# Mutations in a minibinder against a DUF6876 protein

The target was a DUF6876 domain-containing protein from Merismopedia glauca CCAP 1448/3.

Target sequence: MHITQGIKHLASDRHCYWLIDAIRSYQPQLRKKQDLVEFQLWELTVDLDKSTAVLTCKADKNEPPSVEQHIEFTDYPEKTAKFYVCDDVLMLPEEY

Starting binder: MREEFEEEILKFFKEAYKYKISDENKEIMEEALEEVFSIAEEKDSTALEYKNLFLNFKNIVMSLLR

Backbone model:
Amino acid sequence: MHITQGIKHLASDRHCYWLIDAIRSYQPQLRKKQDLVEFQLWELTVDLDKSTAVLTCKADKNEPPSVEQHIEFTDYPEKTAKFYVCDDVLMLPEEY
Amino acid sequence: MREEFEEEILKFFKEAYKYKISDENKEIMEEALEEVFSIAEEKDSTALEYKNLFLNFKNIVMSLLR
């Protein structure tokens, strides 16, 4: 899996290489379905009060998650973060 | 910390093989293991980063045993 310069800057700025690692770890499973090879919508939803989160992956915003992972602890500083993986490239939505 | 992480991953992986697993899911599990080892090899990670990576791997394996 490759990452854009925007993702590198975000990961350094937010100290969230663990999130990139998580997304990368799911790629062997997800690449078995062509729709998920072409497009993955990743979303991190953070409970800032509890320092917990849910990480999801969808093939389309209108489909149920192909991945749903509960994160017991994160200090990610924002309530939500969205990413795309397209043809093995992790990017920000504005880079799509 | 990397060697200890890799030992825990392999221990968990071996326990998963006690279950009846389709050939397709077995391949996915093996590829996921390879990816996780590559991630661990490429950088020095903190204890929390290794814990999160292990939990990610456990979630993947458990989803394939269903």
């Amino acid at each position: 899996m490759h990452i854009t310069q925007g993702i590198k800057h975000l990961a350094s700025d937010r100290h969230c290489y663990w999130l990139i690692d998580a997304i990368r770890s799911y790629q062997p499973q997800l690449r078995k379905k062509q729709d998920l090879v072409e497009f993955q919508l990743w979303e991190l939803t953070v409970d800032l009060d509890k320092s917990t989160a849910v990480l999801t992956c969808k093939a389309d915003k209108n489909e149920p998650p192909s991945v749903e992972q509960h994160i017991e602890f994160t200090d990610y500083p924002e309530k939500t973060a969205k990413f795309y993986v397209c043809d093995d490239v992790l990017m920000l939505p504005e880079e799509y | 910390m990397r060697e200890e992480f890799e030992e825990e991953i392999l221990k968990f992986f071996k326990e998963a093989y006690k279950y009846k697993i389709s050939d397709e899911n077995k391949e996915i599990m093996e590829e996921a293991l390879e990816e996780v080892f590559s991630i661990a090899e490429e950088k020095d990670s903190t204890a929390l980063e290794y814990k999160n990576l292990f939990l990610n791997f456990k979630n993947i394996v458990m989803s394939l045993l269903r």

None of these binders was made or assayed, and all structures and binding effects are predictions.

## Ile39 to Ser

Changing the starting binder's Ile39 to Ser greatly reduced predicted binding. Ile39, on helix 2, had rested against Asp21, Arg24 and Ser25 of a target helix, and with serine the binder could no longer be placed reliably on the target. Although those target residues are polar, their side-chain carbons offer a surface for packing, which a small, polar serine probably could not cover.

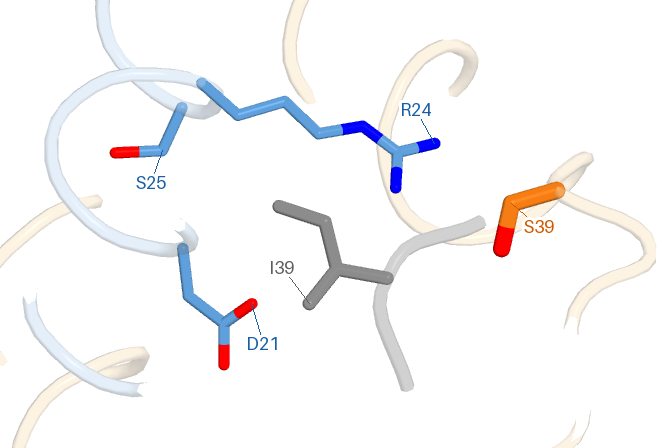
Ile39 to Ser, overlaid on the starting pose, with the old side chain in gray, the new one in orange, and target Asp21, Arg24 and Ser25 in blue. The close-ups each come from a single predicted structure, whose polar contacts are dashed; a bond that most other predictions lack is treated as absent in the text.

## Glu27 to Pro

The Glu27 to Pro mutant was expected to be a much weaker binder than the starting design. Glu27 had only grazed target Lys32, yet the mutant had no convincing bound arrangement. Proline lacks the amide hydrogen needed for helical hydrogen bonding, so distortion of helix 2 was a likelier cause than the loss of that contact.

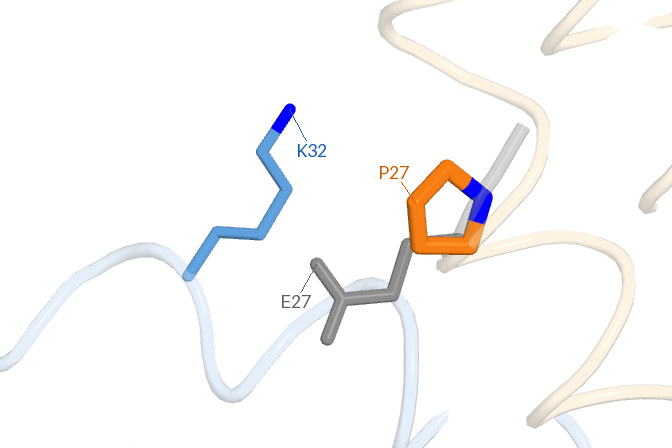
Glu27 to Pro, beside target Lys32.

## Ile39 to Thr

Predicted affinity fell sharply when Ile39 was changed to Thr. In place of the packing on target Asp21, Arg24 and Ser25, there was again no dependable model of the complex. Threonine is branched like isoleucine but shorter and more polar, which suggested that branching could not substitute for hydrophobic bulk.

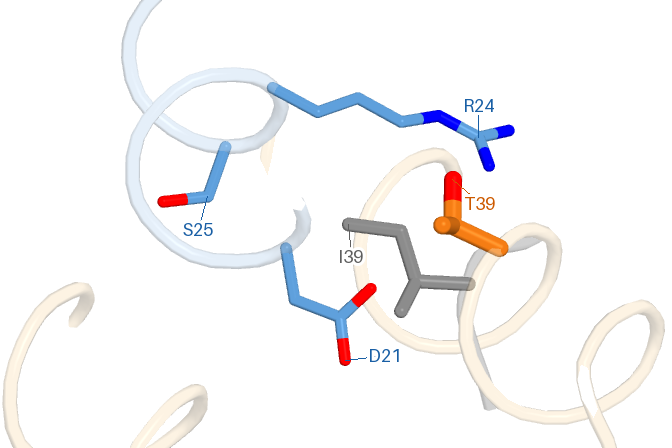
Ile39 to Thr, overlaid on the starting pose with target Asp21, Arg24 and Ser25.

## Glu31 to Gly and Ser63 to Gln

Combining Glu31 to Gly with Ser63 to Gln reduced predicted binding, leaving the starting design as the current lead. Glu31, on helix 2, had lain against target Pro28 and formed salt bridges with Arg31 and Lys32, whereas glycine only brushed Pro28. On helix 3, Gln63 exchanged a faint contact with target Gln29 for a hydrogen bond to the backbone of target Glu68, and binder Glu27 paired with Lys32. These gains apparently did not offset the lost glutamate and glycine's tendency to loosen helices, although neither mutation was tried alone.

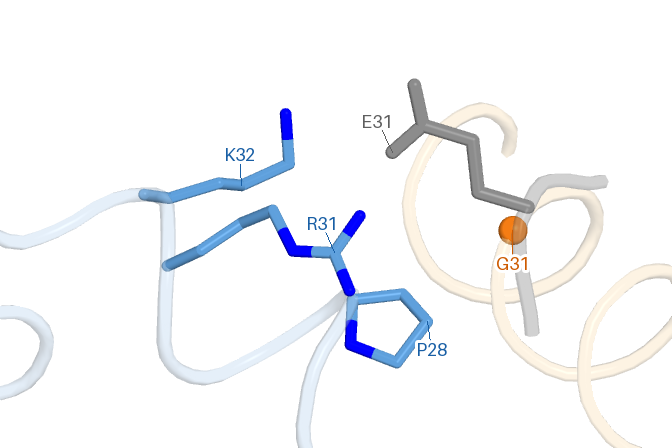
Glu31 to Gly, with target Pro28, Arg31 and Lys32.

## Lys43 to Arg and Leu48 to Tyr

With Lys43 changed to Arg and Leu48 to Tyr, the binder was predicted to bind more tightly. Arg43, in the loop between helices 2 and 3, kept lysine's salt bridge to target Asp21 and added packing against Tyr17. Tyr48, on helix 3, preserved leucine's contact with target Phe73, reached Trp18 and hydrogen-bonded to the Phe73 backbone. Both new side chains have flat groups suited to aromatic neighbours, and either could have supplied the gain. This mutant became the current lead.

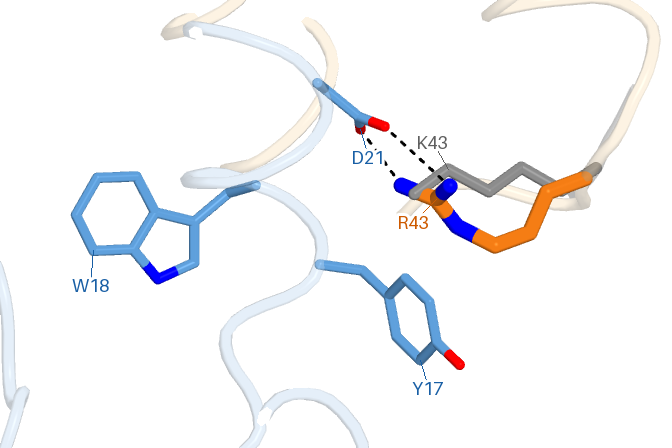
Lys43 to Arg, with target Tyr17, Trp18 and Asp21.

## Arg43 to Gln and Lys51 to Glu

Mutating Arg43 to Gln and Lys51 to Glu caused a large decrease in predicted affinity relative to the current lead. Gln43 held target Asp21 by a neutral hydrogen bond instead of a salt bridge and lost the packing on Tyr17. On helix 3, Glu51 gave up lysine's marginal contact with target Glu72. Binder Ser38 also lost its hydrogen bond to target Arg24, and Tyr48 lost its hold on Trp18 and the Phe73 backbone. Removing positive charge near two acidic target residues may have unsettled this whole end of the interface.

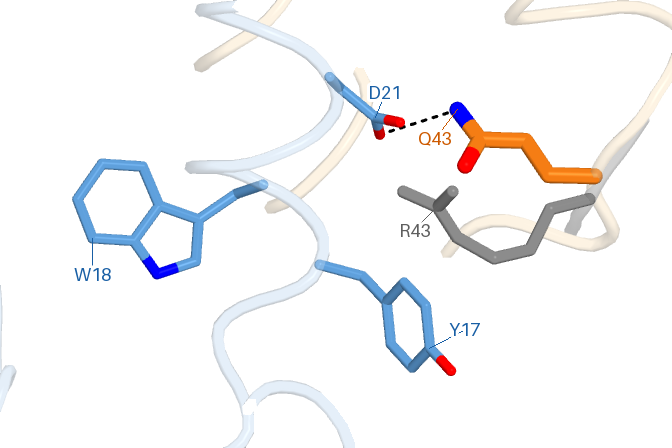
Arg43 to Gln, with target Tyr17, Trp18 and Asp21.

## Glu31 to Asp

Shortening Glu31 to Asp left predicted binding essentially unchanged. Aspartate retained the contact with target Pro28 and the salt bridge to Arg31, but not the one to Lys32. Binder Glu27 paired with Lys32 instead, which may have compensated. The mutation was not kept.

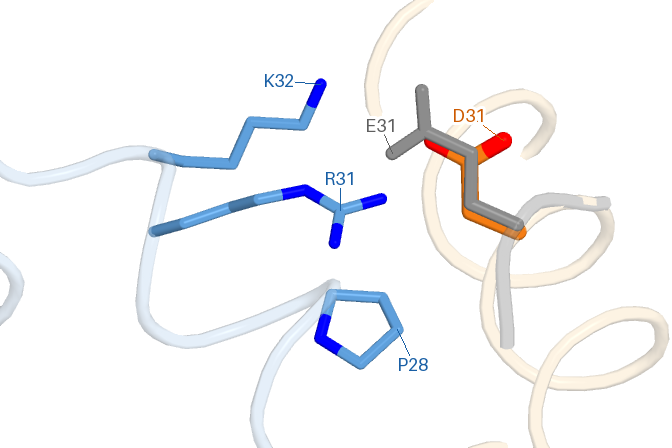
Glu31 to Asp, with target Pro28, Arg31 and Lys32.

## Tyr48 to Met

The Tyr48 to Met mutant was predicted to bind more weakly than the current lead. Methionine made no lasting contact where tyrosine had engaged target Trp18 and Phe73. A flexible chain with neither ring nor hydroxyl seemed a poor match for this aromatic patch. This single mutation supported a contribution from Tyr48 without separating its packing from its hydrogen bond.

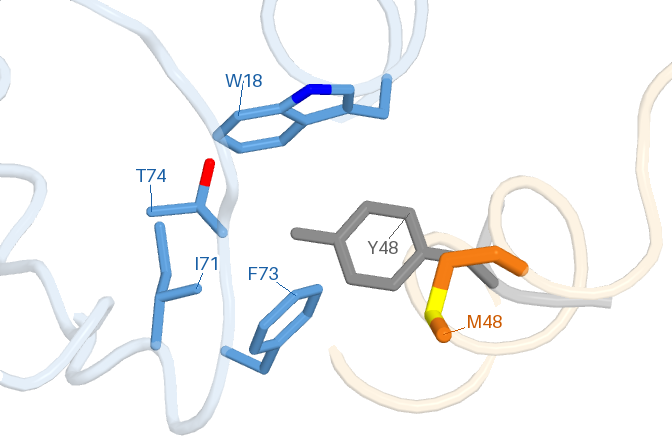
Tyr48 to Met, with target Trp18, Ile71, Phe73 and Thr74.

## Glu35 to Asp and Tyr48 to Met

Predicted binding was severely reduced when Glu35 to Asp accompanied Tyr48 to Met. Glu35, on helix 2, had lain against target Arg24 and Pro28 and formed a salt bridge with Arg24, but the mutant yielded no trustworthy complex. The loss exceeded that of Tyr48 to Met alone, implicating Asp35, at least in this combination. Its shorter reach or lower helix propensity may have been responsible.

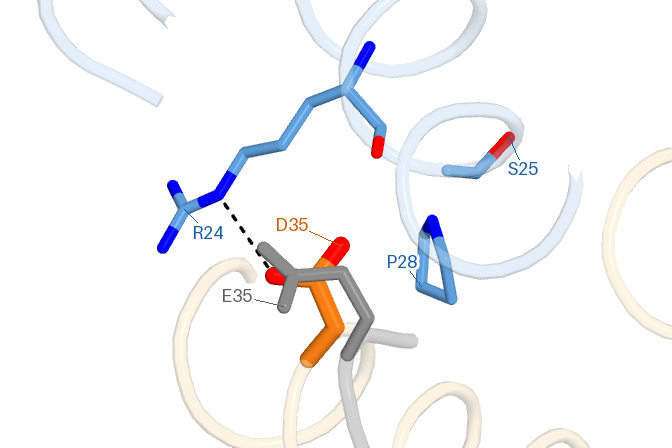
Glu35 to Asp, with target Arg24, Ser25 and Pro28.

## Asn52 to Gln

Lengthening Asn52 to Gln increased predicted affinity. From helix 3, asparagine had only skimmed target Trp18, Gln69 and Ile71, while glutamine settled against Trp18, probably helped by its extra methylene. Nearby, binder Asn59 took over the hydrogen bond to target Gln69 from Asn56 and also packed against that residue. Gln52 joined Arg43 and Tyr48 in the current lead.

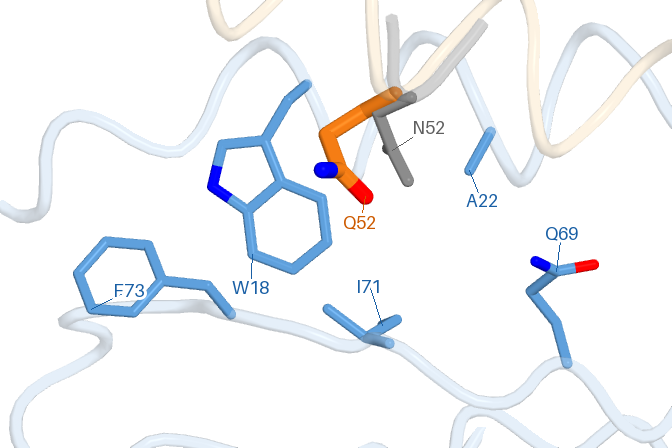
Asn52 to Gln, with target Trp18, Ala22, Gln69, Ile71 and Phe73.

## Glu31 to Lys and Glu42 to Tyr

A mutant carrying Glu31 to Lys and Glu42 to Tyr was expected to be a far weaker binder. Lys31 still lay against target Pro28, but the salt bridges to Arg31 and Lys32 were gone. Tyr42 lost the bridge to target Arg24 and found no stable replacement, and the hydrogen bond to target Gln69 returned from Asn59 to Asn56. Both mutations removed negative charge from helix 2 opposite a basic surface, a plausible reason for their joint cost.

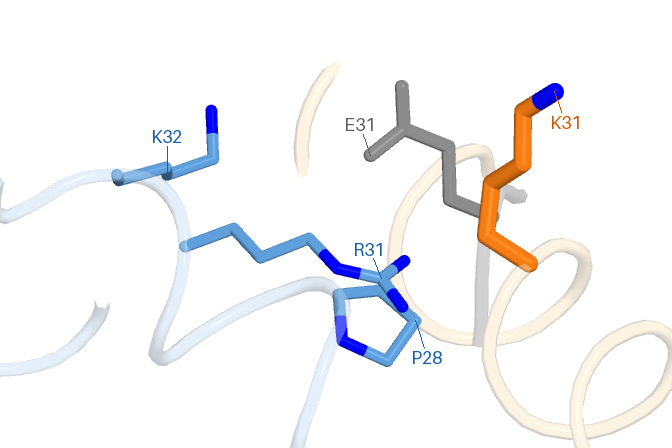
Glu31 to Lys, with target Pro28, Arg31 and Lys32.

## Gln52 to Leu and Asn59 to Val

Predicted affinity decreased with Gln52 to Leu and Asn59 to Val, both on helix 3. Leu52 maintained the packing on target Trp18. Val59, however, could not reproduce asparagine's hydrogen bonds to target Tyr26 and Gln69 and hardly reached Tyr26, although Asn56 regained its bond to Gln69. The contacts pointed to position 59, but a cost from Leu52 could not be excluded.

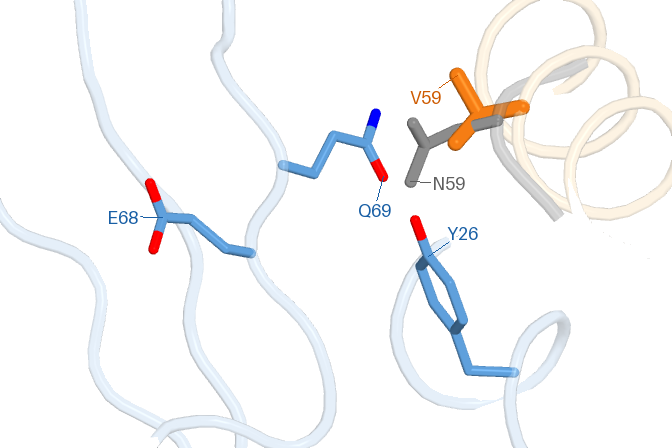
Asn59 to Val, with target Tyr26, Glu68 and Gln69.

## Glu3 to Lys

Changing Glu3 to Lys made no appreciable difference to predicted binding. Neither residue engaged the target from this position on helix 1, so the charge reversal was probably too remote to matter. It was not carried forward.

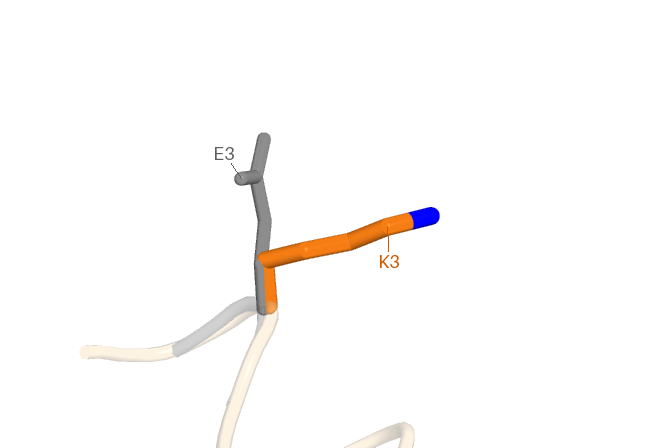
Glu3 to Lys, with no target residue near enough to be drawn.

## Ile39 to Glu and Leu53 to His

Together, Ile39 to Glu and Leu53 to His made predicted affinity fall steeply. Ile39 had covered target Asp21, Arg24 and Ser25, with Leu53 of helix 3 lightly touching Asp21 and Ser25, and the mutant had no reliable binding mode. Burying a carboxylate near Asp21 was probably unfavorable despite the nearby Arg24, and histidine may have disturbed packing between the binder's helices. The two effects could not be separated.

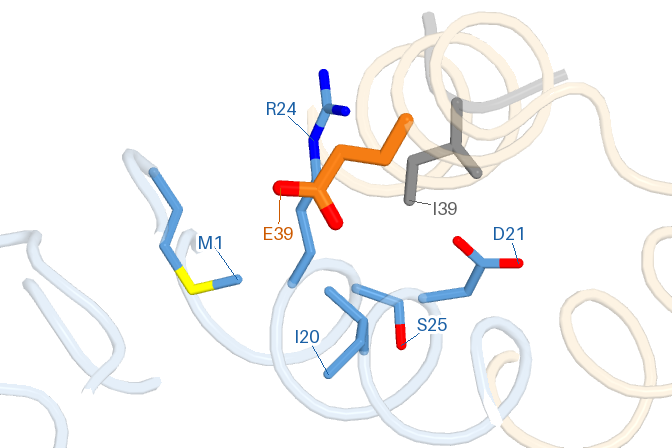
Ile39 to Glu, overlaid on the current lead's pose with target Met1, Ile20, Asp21, Arg24 and Ser25.

## Ile21 to Met and Ala32 to Thr

Predicted binding was improved by the combination of Ile21 to Met and Ala32 to Thr. Binder position 21, in a loop, made no persistent target contact before or after. On helix 2, Thr32 grazed target Ser25 as well as the Pro28 that alanine had touched, and binder Glu27 gained a salt bridge to target Lys32. These small changes did not clearly explain the gain. Both mutations entered the current lead.

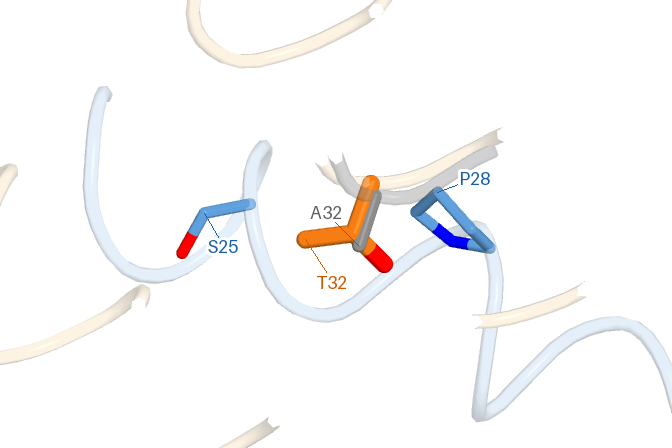
Ala32 to Thr, with target Ser25 and Pro28.

## Glu31 to Asp in the Thr32 background

When Glu31 to Asp was repeated on the current lead, predicted affinity stayed about level. Aspartate again kept target Pro28 and Arg31 and released Lys32, which binder Glu27 already held. The shorter acid seemed sufficient in both backgrounds, but Glu31 was retained.

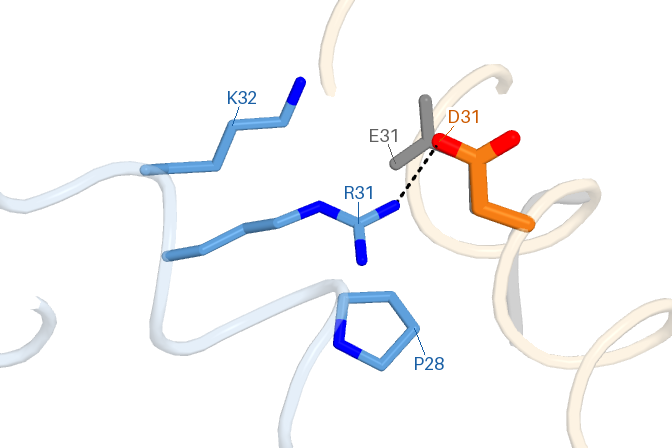
Glu31 to Asp in this background, with target Pro28, Arg31 and Lys32.

## Glu24 to Lys and Glu35 to Met

The mutant with Glu24 to Lys and Glu35 to Met was predicted to bind about as tightly as the current lead. Met35 lost the salt bridge to target Arg24 but lay against both Arg24 and Pro28. Lys24, also on helix 2, made fuller contact with target Lys32 than glutamate had, while Glu27 lost its bridge to that residue. Added packing may have balanced the lost ion pairs, suggesting that position 35 did not strictly need a charge. Neither mutation was kept.

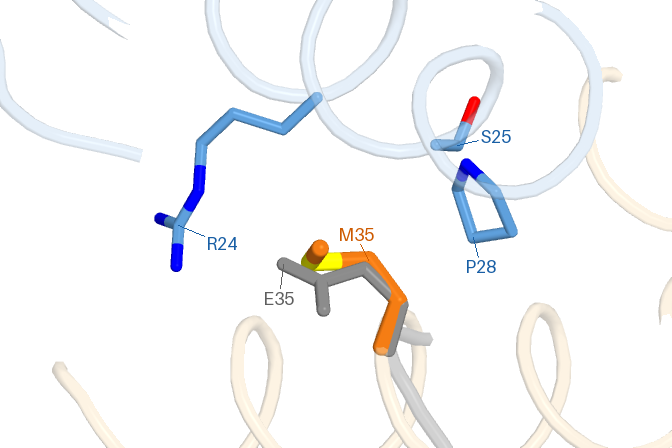
Glu35 to Met, with target Arg24, Ser25 and Pro28.

## Glu35 to Arg and Glu49 to Tyr

Mutating Glu35 to Arg and Glu49 to Tyr greatly reduced predicted binding. Arg35 left target Arg24 for Pro28 and came close to the positive charge of Arg31. Binder Arg43 likewise ended up near target Arg24, and both Glu27 and Glu31 lost their bridges to target Lys32. On helix 3, Tyr49 replaced faint contacts with target Tyr17 and Trp18 by packing on Trp18 and Asp21 and a hydrogen bond to Asp21. Repulsion probably outweighed these additions, although Tyr49 was never assessed alone.

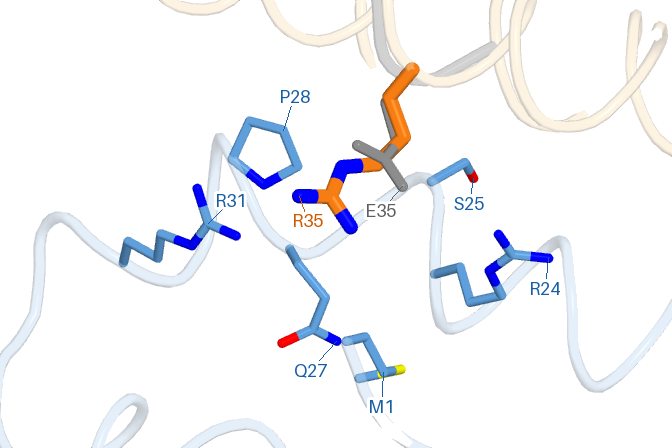
Glu35 to Arg, with target residues including Arg24, Pro28 and Arg31.

## The final design and what the target favored

The best design carried Ile21 to Met, Ala32 to Thr, Lys43 to Arg, Leu48 to Tyr and Asn52 to Gln. It was expected to be a much stronger binder than the starting design, and its interface was modelled with confidence.

Final binder: MREEFEEEILKFFKEAYKYKMSDENKEIMEETLEEVFSIAEERDSTAYEYKQLFLNFKNIVMSLLR

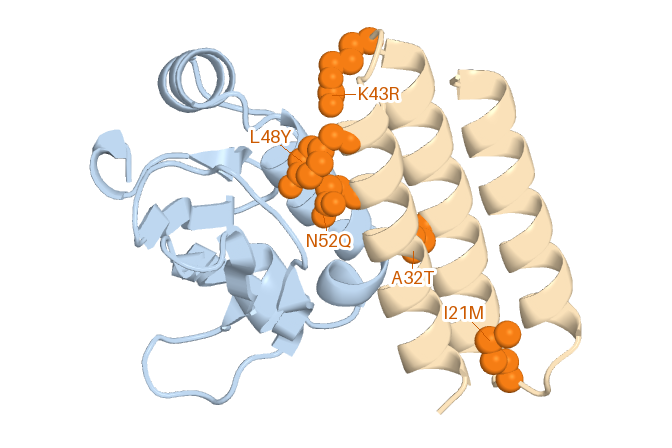
The final complex, with the target in pale blue, the binder in pale orange and the side chains that differ from the start as orange spheres.

The predictions favored an acidic helix 2 opposite the target's basic residues, with binder Glu27 and Glu31 pairing with Lys32, Glu31 also with Arg31, and Glu35 and Glu42 with Arg24. Binder Ser38 added a hydrogen bond to Arg24, and Ile28 rested on target Gln29 and Lys32. Position 31 accepted either acid, while position 35 appeared to suit a long side chain without positive charge, judging only from paired mutations. Hydrophobic Ile39, against target Asp21 and Arg24, was preferred to every polar replacement tried.

At the target's aromatic patch, the predictions favored long or flat side chains: Arg43 against Tyr17 and paired with Asp21, Tyr48 on Trp18 and Phe73, and Gln52 on Trp18. Further along helix 3, Asn56 and Asn59 offered amides to target Gln69 and Tyr26, respectively, and Ile60 covered Ser25 and Tyr26.

The predictions argued against small or polar residues at binder position 39, proline at 27 and methionine at 48. Less directly, paired mutations warned against glycine at 31, aspartate at 35, positive charge at 31 or 35, and giving up the charge of Arg43 or the hydrogen bonds of Asn59.